Side-chain swaps in a minibinder for a DUF5615 protein

The target is a bacterial DUF5615 domain-containing protein.

Target sequence: MRFVLDEDVDAKAVGSLLRRRGHECWSIVEAGLGGSDDDEVAIYADDRGAVLITHDAEATRRRRRFTFGRHVFLRCHQLDAVALLERHLDELVRFVELRGVGVYEVARAGVSYRPPRWETD

Starting minibinder sequence: SNKERLRRLVRKLFEIRKQAPKNKETYRKQLEAFRDEVRDFRRDLDEGDEEIREELEYLEKTVDYYLRKVRRDDDDDDDRDRRRRRRRQ

Predicted starting complex, target first:
């Protein structure tokens, strides 16, 4: 699976984990988009066919209202991201493959999915 | 309602995007017309429709991104007519 790491994600630690598990990933900074707003980051990831990973709760709230892509919110402190993903990555990948467009939250309890509101009205 | 109008626009964009692998000229023209529809809707909004305004701003940014990509690809293809002269591989 292809992942794009938002600027607030530890690109070295999380990127290494994802690559070890056989996934392609790069950071927004590596893409030359450092400092871009959350809309631009989301659009870039969607255009590349990549799943966006972020710690940003505000950007996630906006995507829950409206998104064209696959948005992953890591509900944890940045230092805990690798441990959280090691536990739940396989479930996350299965959810994304099954559900597609929408928002995925990864928390200690597991993975949850919410479709964008324009699909559920 | 404004929510229904937004939903129709989102669905239209998905249909337009299906043209990208089929016909780039049709795709570009449809994106340009769609952007005008989004801009018209933004002008029609009342001051109390802030949530929909935010969603339309995101939608317009999305369309502008796709248009820039289509134009960039066209420019690269034109510039690349002579690119076979430069050994890449």
């Amino acid at each position: 699976m292809r992942f794009v790491l938002d600027e607030d994600v530890d690109a070295k630690a999380v990127g290494s984990l994802l690559r070890r598990r056989g996934h392609e990933c790069w950071s927004i900074v590596e893409a030359g988009l450092g400092g871009s707003d959350d809309d631009e980051v989301a659009i870039y990831a969607d255009d590349r066919g990549a799943v966006l990973i972020t710690h940003d709760a505000e950007a996630t709230r906006r995507r829950r209202r409206f998104t064209f892509g696959r948005h992953v919110f890591l509900r944890c402190h940045q230092l805990d991201a690798v441990a959280l993903l090691e536990r739940h990555l396989d479930e996350l990948v299965r959810f994304v493959e099954l559900r597609g467009v929408g928002v995925y939250e990864v928390a200690r309890a597991g993975v949850s999915y919410r479709p964008p509101r324009w699909e559920t009205d | 309602s404004n929510k229904e109008r937004l939903r129709r626009l989102v669905r239209k964009l998905f249909e337009i995007r299906k043209q990208a692998p089929k016909n780039k000229e049709t795709y570009r023209k449809q994106l340009e017309a769609f952007r005008d529809e989004v801009r018209d809707f933004r002008r029609d909004l009342d001051e109390g429709d802030e949530e929909i305004r935010e969603e339309l701003e995101y939608l317009e940014k999305t369309v502008d991104y796709y248009l820039r990509k289509v134009r960039r690809d066209d420019d690269d293809d034109d510039d690349r007519d002579r690119r076979r002269r430069r050994r890449r591989q």

All structures and outcomes here are computed, not measured, with each effect judged by comparing predicted interfaces.

The first variant is R7Y/Y58N. The binder's Arg7, on helix 1, forms a salt bridge with target Asp121, while Tyr58, on helix 3, lies against the target's Asp39, Ile43, Arg63, Phe66 and Phe68. The pair ranks lower than the start. No reliable bound arrangement emerges, and either the lost charge or the lost ring could be responsible.

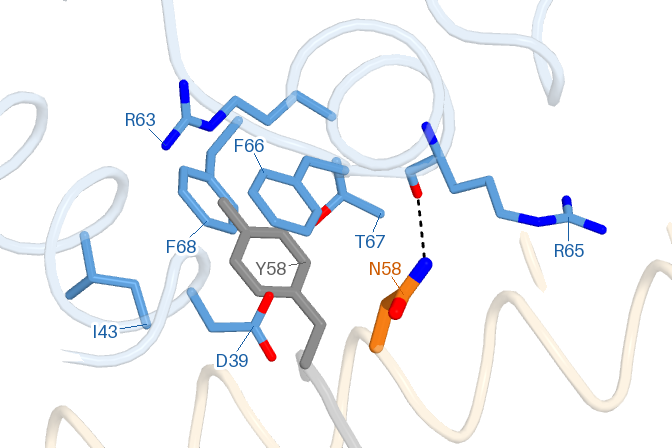
Y58N, with the old side chain in gray, the new one in orange and target residues, including Ile43, Phe66 and Phe68, in blue. These views use one predicted model apiece and draw its polar contacts as dashes; the description keeps to bonds found in a majority of the models.

Again from the start, T62E/K69Y changes two helix 3 residues: Thr62, which touches target Phe68, and Lys69, which pairs with target Asp47. This variant also ranks lower, and its placement is uncertain. A carboxylate beside an aromatic ring and a missing salt bridge are both plausible costs, but they cannot be separated here.

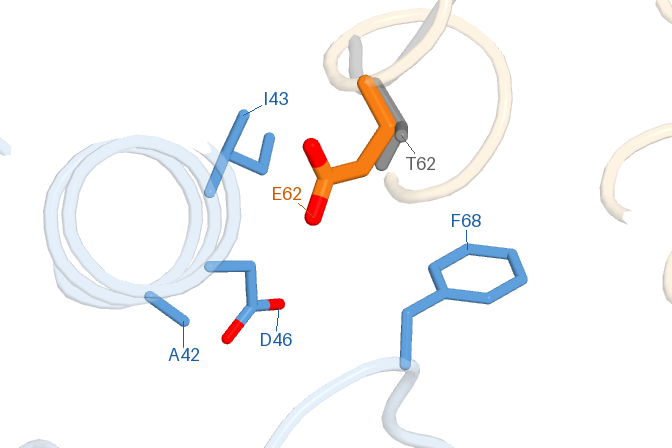
T62E, overlaid on the earlier design's pose, near target Ile43, Asp46 and Phe68.

L13V/Y58F shortens Leu13, a helix 1 contact with target Phe68, and takes the hydroxyl off Tyr58 in its niche around target Ile43, Phe66 and Phe68. It ranks far higher and becomes the best design so far. Val13 still touches Phe68, and Phe58 keeps the tyrosine's neighbors while adding target Trp118. Elsewhere, binder Arg17 gains a salt bridge with target Asp46, and Arg7 trades its bridge to target Asp121 for a hydrogen bond to that residue's backbone. A purely nonpolar ring may settle better among the aromatics, though neither swap can claim the gain alone.

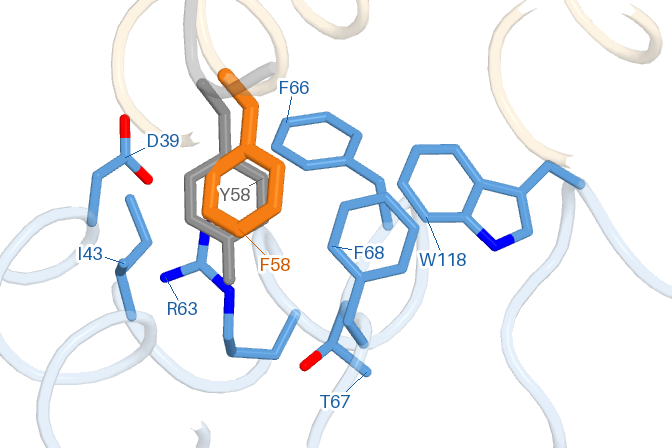
Y58F among target Ile43, Phe66, Phe68 and Trp118.

With both swaps carried forward, F14R replaces a helix 1 ring that rests on target Phe68. The result ranks lower than the best design so far. Arg14 leaves Phe68 for a salt bridge with target Glu119, and binder Val10 shifts from target Trp118 to Thr67. In this setting, the new charge pair apparently does not repay the lost packing.

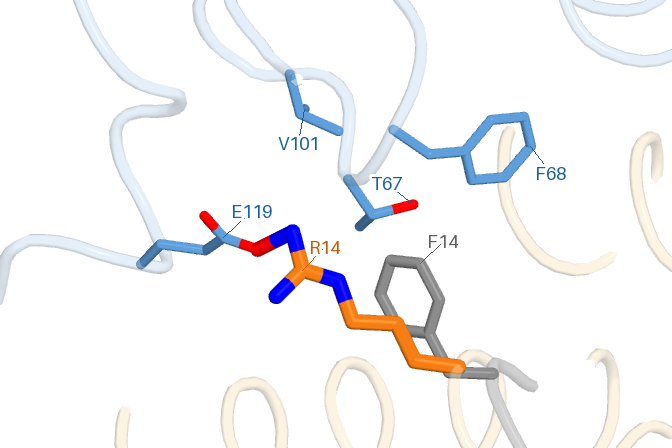
F14R with target Thr67, Phe68 and Glu119.

E54A trims Glu54 on helix 3, the salt-bridge partner of target Arg65. The ranking drops. Alanine only grazes target Arg62 and has no charge to offer, which suggests that an acid is useful beside these arginines.

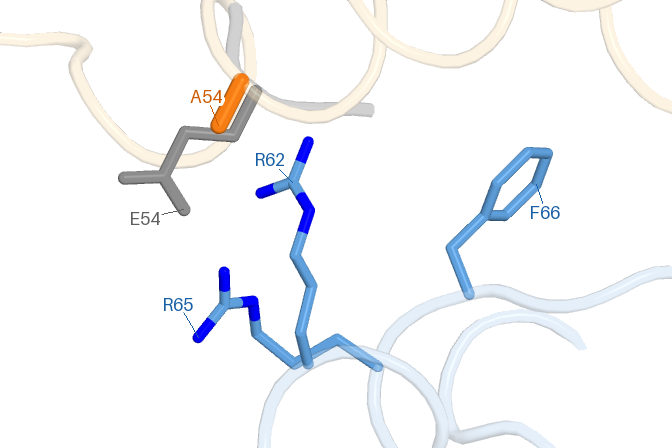
E54A beside target Arg62, Arg65 and Phe66.

Further along helix 3, Lys61 bridges to the target's Asp37 and Asp39, and K61R exchanges it for another positive side chain. This variant ranks far lower. Arg61 keeps both bridges, so the local contacts do not explain the fall. Farther off, binder Glu55 loses target Phe66 and Arg7 moves its hydrogen bond to the backbone of target Trp118, hinting that the bulkier group shifts how the binder sits.

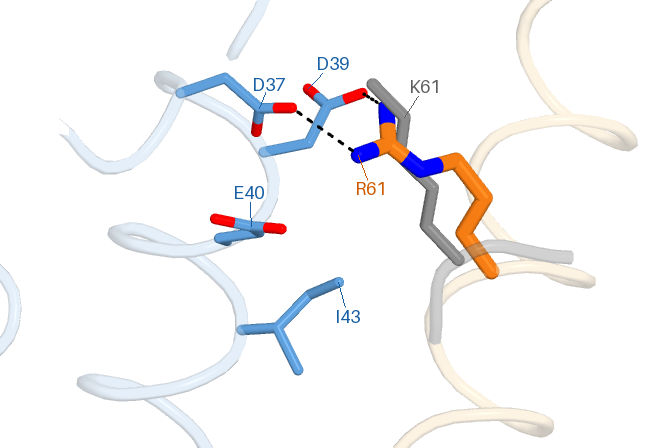
K61R facing target Asp37, Asp39 and Glu40.

F58L/Y65V makes two helix 3 aromatics aliphatic. Phe58 occupies the niche by target Phe66 and Phe68, while Tyr65 lies on target Ile43 and Tyr44 and hydrogen bonds to Asp47. The double swap lands far below the best design so far. It cannot be placed on the target with confidence, perhaps because removing both rings leaves too little packing surface.

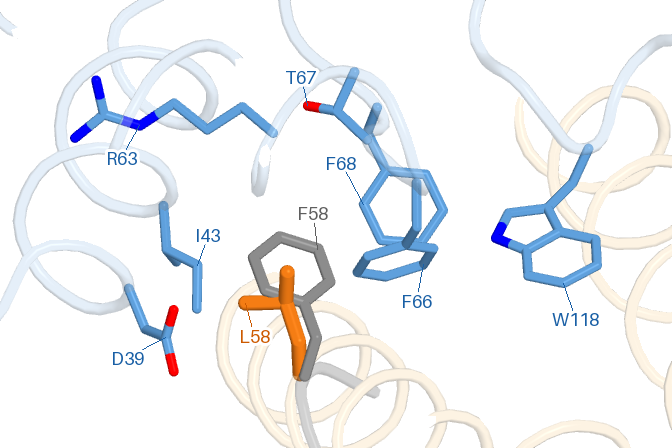
F58L with target Ile43, Phe66, Phe68 and Trp118.

E57D shortens Glu57, a helix 3 residue with no lasting contact to the target. It ranks lower. Asp57 finds no partner either, so contacts offer no explanation. Aspartate is generally a poorer helix former than glutamate, which could matter in the helix that carries most of the interface.

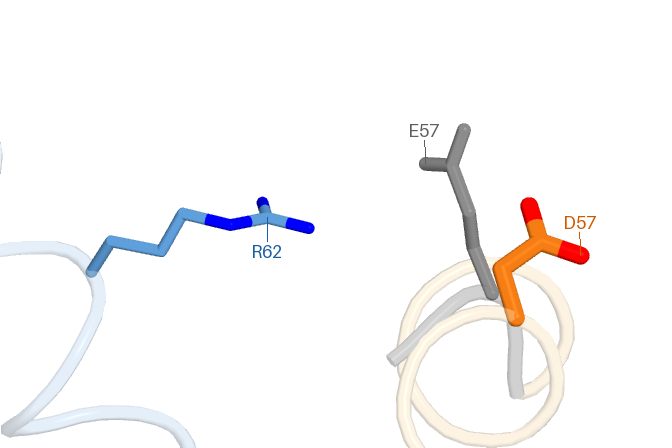
E57D near target Arg62.

F58V changes only the binder ring that touches the target's Asp39, Ile43, Arg63, Phe66, Phe68 and Trp118. The variant ranks far lower, with no dependable docking geometry. This time the loss belongs to position 58 alone. Valine is probably too short to span the niche, and its branching near the backbone is less suited to a helix.

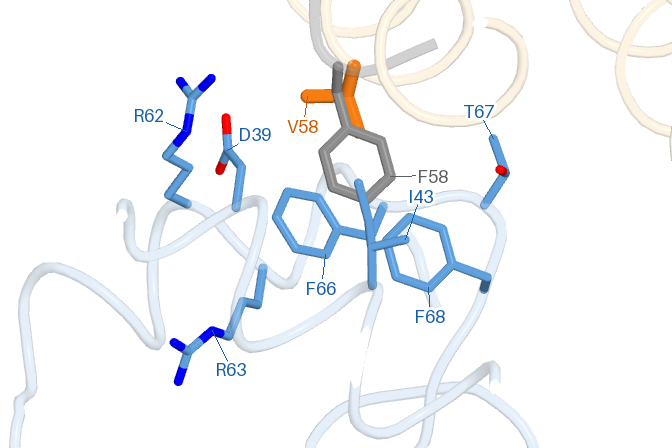
F58V amid target Asp39, Ile43, Phe66 and Phe68.

R17P/F58L alters the same ring along with Arg17, the helix 1 partner of target Asp46. Together the swaps rank lower. Pro17 makes no consistent contact, Leu58 reaches only target Asp39 and Phe66, and binder Leu59 loses target Phe68. Leucine seems to underfill the site, while proline gives up a salt bridge and may disturb its helix.

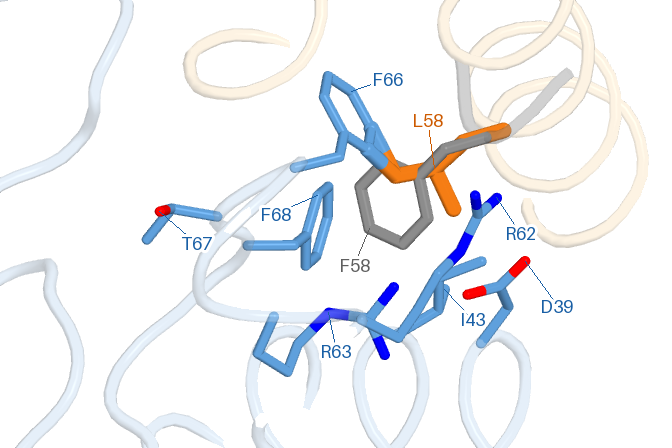
F58L alongside target Asp39, Arg63, Phe66 and Phe68.

On helix 1, V10M lengthens a side chain that leans on target Trp118. It comes out below the best design so far, even though Met10 keeps Trp118 and also reaches target Phe66 and Phe68. The added contacts do not account for that, but a long, flexible side chain may crowd a space that valine already fits.

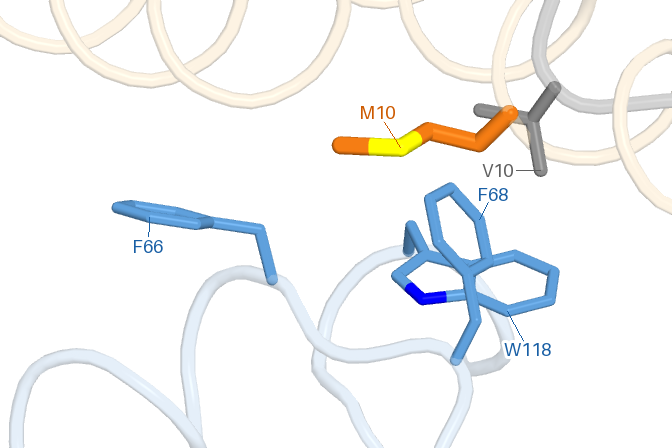
V10M against target Phe66, Phe68 and Trp118.

R7E/K69Y replaces two of the binder's positive residues: Arg7, hydrogen bonded to the backbone of target Asp121, and Lys69, paired with target Asp47. The ranking falls steeply. Neither new side chain holds on to the target, and binder Tyr65 loses its hydrogen bond to Asp47. Both positions face acids, so the loss of positive charge is a likely cause, although each swap's share is unknown.

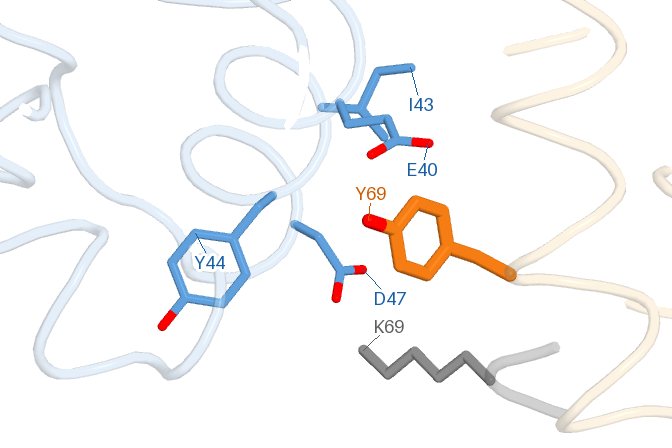
K69Y near target Ile43, Tyr44 and Asp47.

E55N puts a short, neutral amide in place of Glu55, which lies against target Phe66 and Trp118 from helix 3. It ranks about level and is not kept. Asn55 touches Phe66 but no longer Trp118. Binder Lys3 gains hydrogen bonds to the target backbone at Arg117 and Thr120, while Val13 loses target Phe68, so gains and losses may cancel.

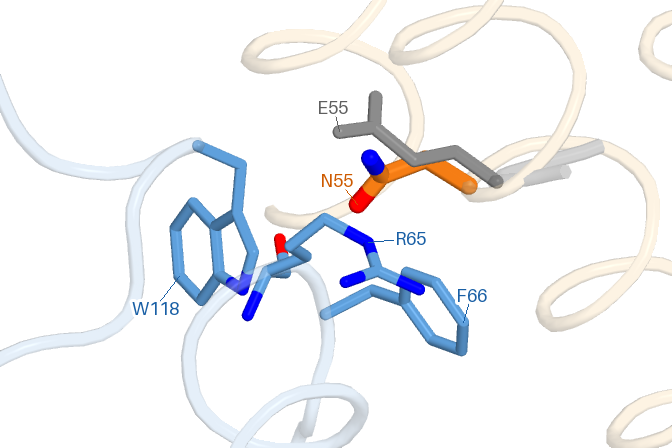
E55N beside target Arg65, Phe66 and Trp118.

In R17K/F58L, lysine replaces the arginine paired with target Asp46, and leucine again replaces the ring in the aromatic niche. This combination ranks far lower. Lys17 keeps the salt bridge and adds target Phe68, but Leu58 once more touches only target Asp39 and Phe66. The missing ring is the natural suspect, though the contacts leave unclear why the drop is larger than with proline at 17.

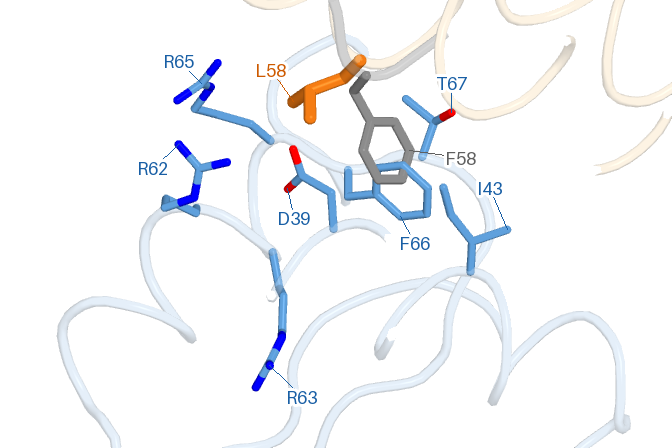
F58L with target Asp39, Ile43, Arg63 and Phe66.

E55Q removes the charge from Glu55 while preserving its length against target Phe66 and Trp118. It ranks higher and joins L13V/Y58F in the best design so far. Gln55 retains both aromatic contacts, although binder Arg7 loses its hydrogen bond to target Asp121. A neutral amide is probably easier than a carboxylate to tuck against these rings, and asparagine may have been too short to profit.

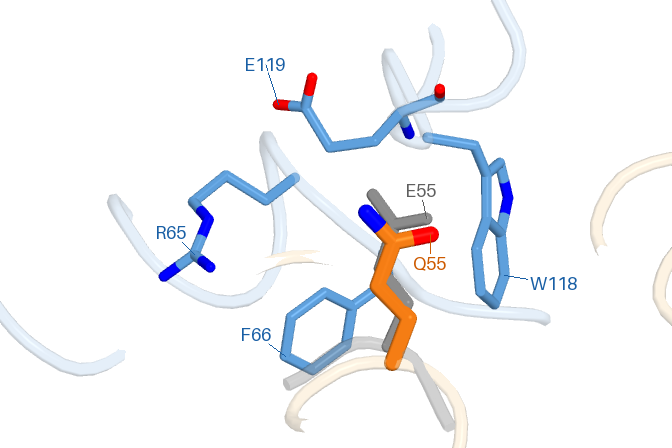
E55Q next to target Phe66, Trp118 and Glu119.

On that new background, E54R reverses the charge of Glu54, which now bridges to both Arg62 and Arg65 of the target. The variant ranks lower. Arg54 merely brushes target Phe66, and binder Glu51 takes over the pairing with Arg65. As with alanine, losing the acid at 54 looks like the cost.

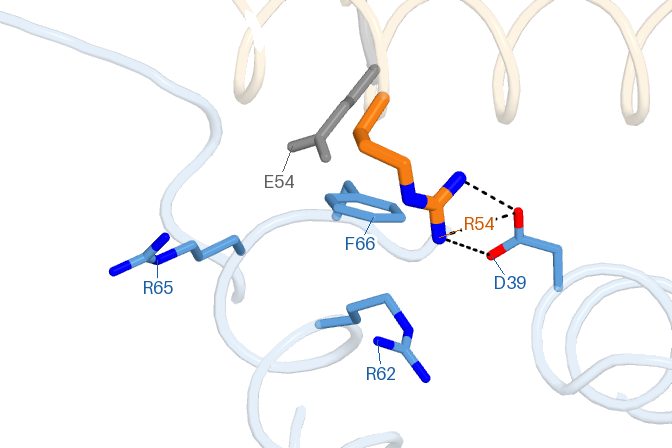
E54R facing target Arg62, Arg65 and Phe66.

V13T gives the binder's Val13, in contact with target Phe68, a polar replacement of similar shape. The ranking is essentially unchanged, and valine stays. Thr13 keeps the contact, while binder Arg17 gains a hydrogen bond to the Phe68 backbone. This spot appears to tolerate some polarity in a small side chain.

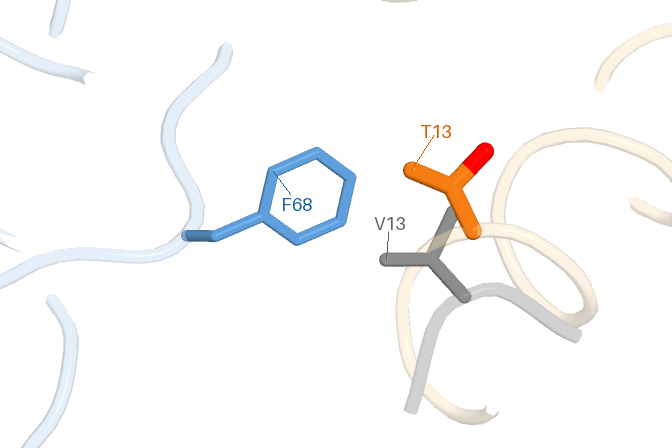
V13T beside target Phe68.

E51Y/E54F turns two helix 3 acids into aromatics. Glu51 sits near the similarly charged target Glu119, and Glu54 pairs with target Arg62 and Arg65. The result ranks far below the best design so far. Tyr51 meets target Arg65 and Arg117, hydrogen bonding to the former's backbone, and Phe54 lies on Arg65 and Phe66. However, the salt bridges are gone, and binder Phe58 and Leu59 both lose target Trp118. The new packing seems a poor trade for charge pairing and central fit.

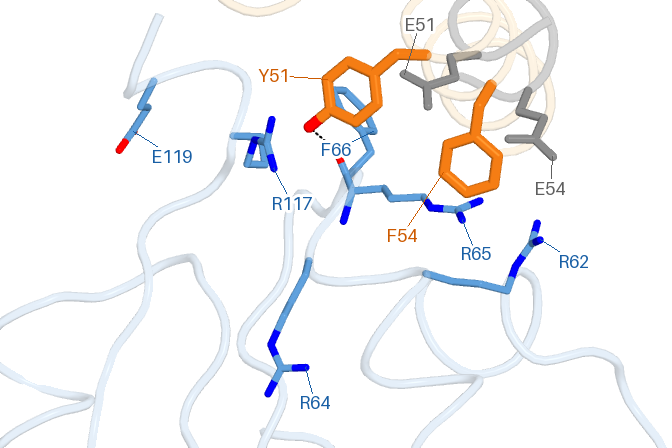
E51Y/E54F with target Arg62, Arg65, Phe66 and Arg117.

F14R returns, now in the design carrying Gln55, where Phe14 still rests on target Phe68. This time it ranks higher and is kept. Arg14 stays on Phe68 instead of turning to target Glu119, and binder Glu51, Phe58 and Tyr66 gain contacts with target Arg65, Arg63 and Asp47, respectively. Arginine can lie favorably against an aromatic ring, so holding that contact may be the difference. The two F14R variants differ only at position 55, showing how a swap's predicted effect can depend on the rest of the sequence.

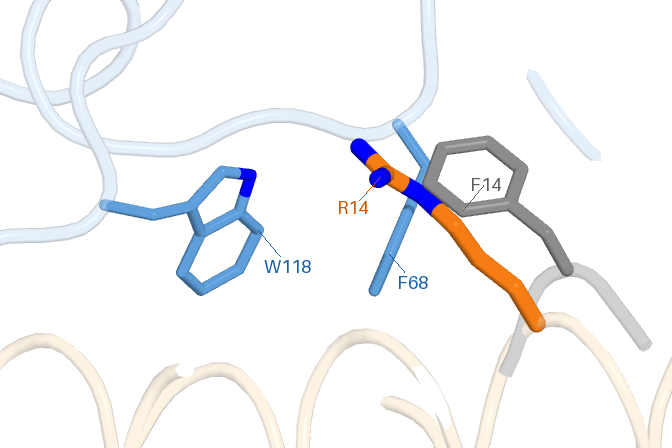
F14R with target Phe68 and Trp118.

The best design overall is L13V/F14R/E55Q/Y58F, which ranks far higher than the start and has a confidently predicted interface.

Final sequence: SNKERLRRLVRKVREIRKQAPKNKETYRKQLEAFRDEVRDFRRDLDEGDEEIREQLEFLEKTVDYYLRKVRRDDDDDDDRDRRRRRRRQ

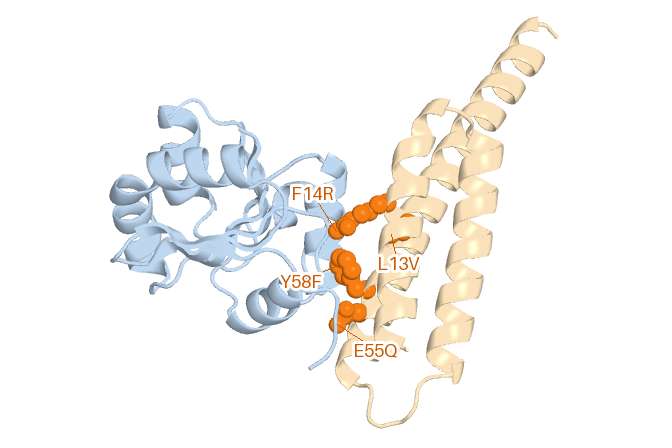
The whole final complex, with the target in pale blue, the binder in pale orange and the side chains changed from the start as orange spheres.

The predictions favor a binder that covers the target's Ile43, Phe66, Phe68 and Trp118 with well-fitted side chains. Binder position 58 is central, and phenylalanine is the residue found there in the top designs; every variant with asparagine, valine or leucine there ranks lower. Leu59 and Thr62 pack alongside it, and position 55 does best with the neutral reach of glutamine. On helix 1, the models prefer valine to methionine at 10, accept valine or threonine at 13, and favor arginine at 14 only with Gln55 present.

Around that patch, the predictions favor complementary charges: binder Glu54 for target Arg62 and Arg65, Lys61 for Asp37 and Asp39, Arg17 for Asp46, and Lys69, with a hydrogen bond from Tyr65, for Asp47. Single swaps support the choices at 54 and 61, while the case for 17, 65 and 69 rests on contacts and paired swaps. For better predicted binding, avoid shrinking the ring at 58, removing the acid at 54, or adding bulk just to make more contacts. Even conservative swaps deserve a check, since both K61R and E57D lower the ranking.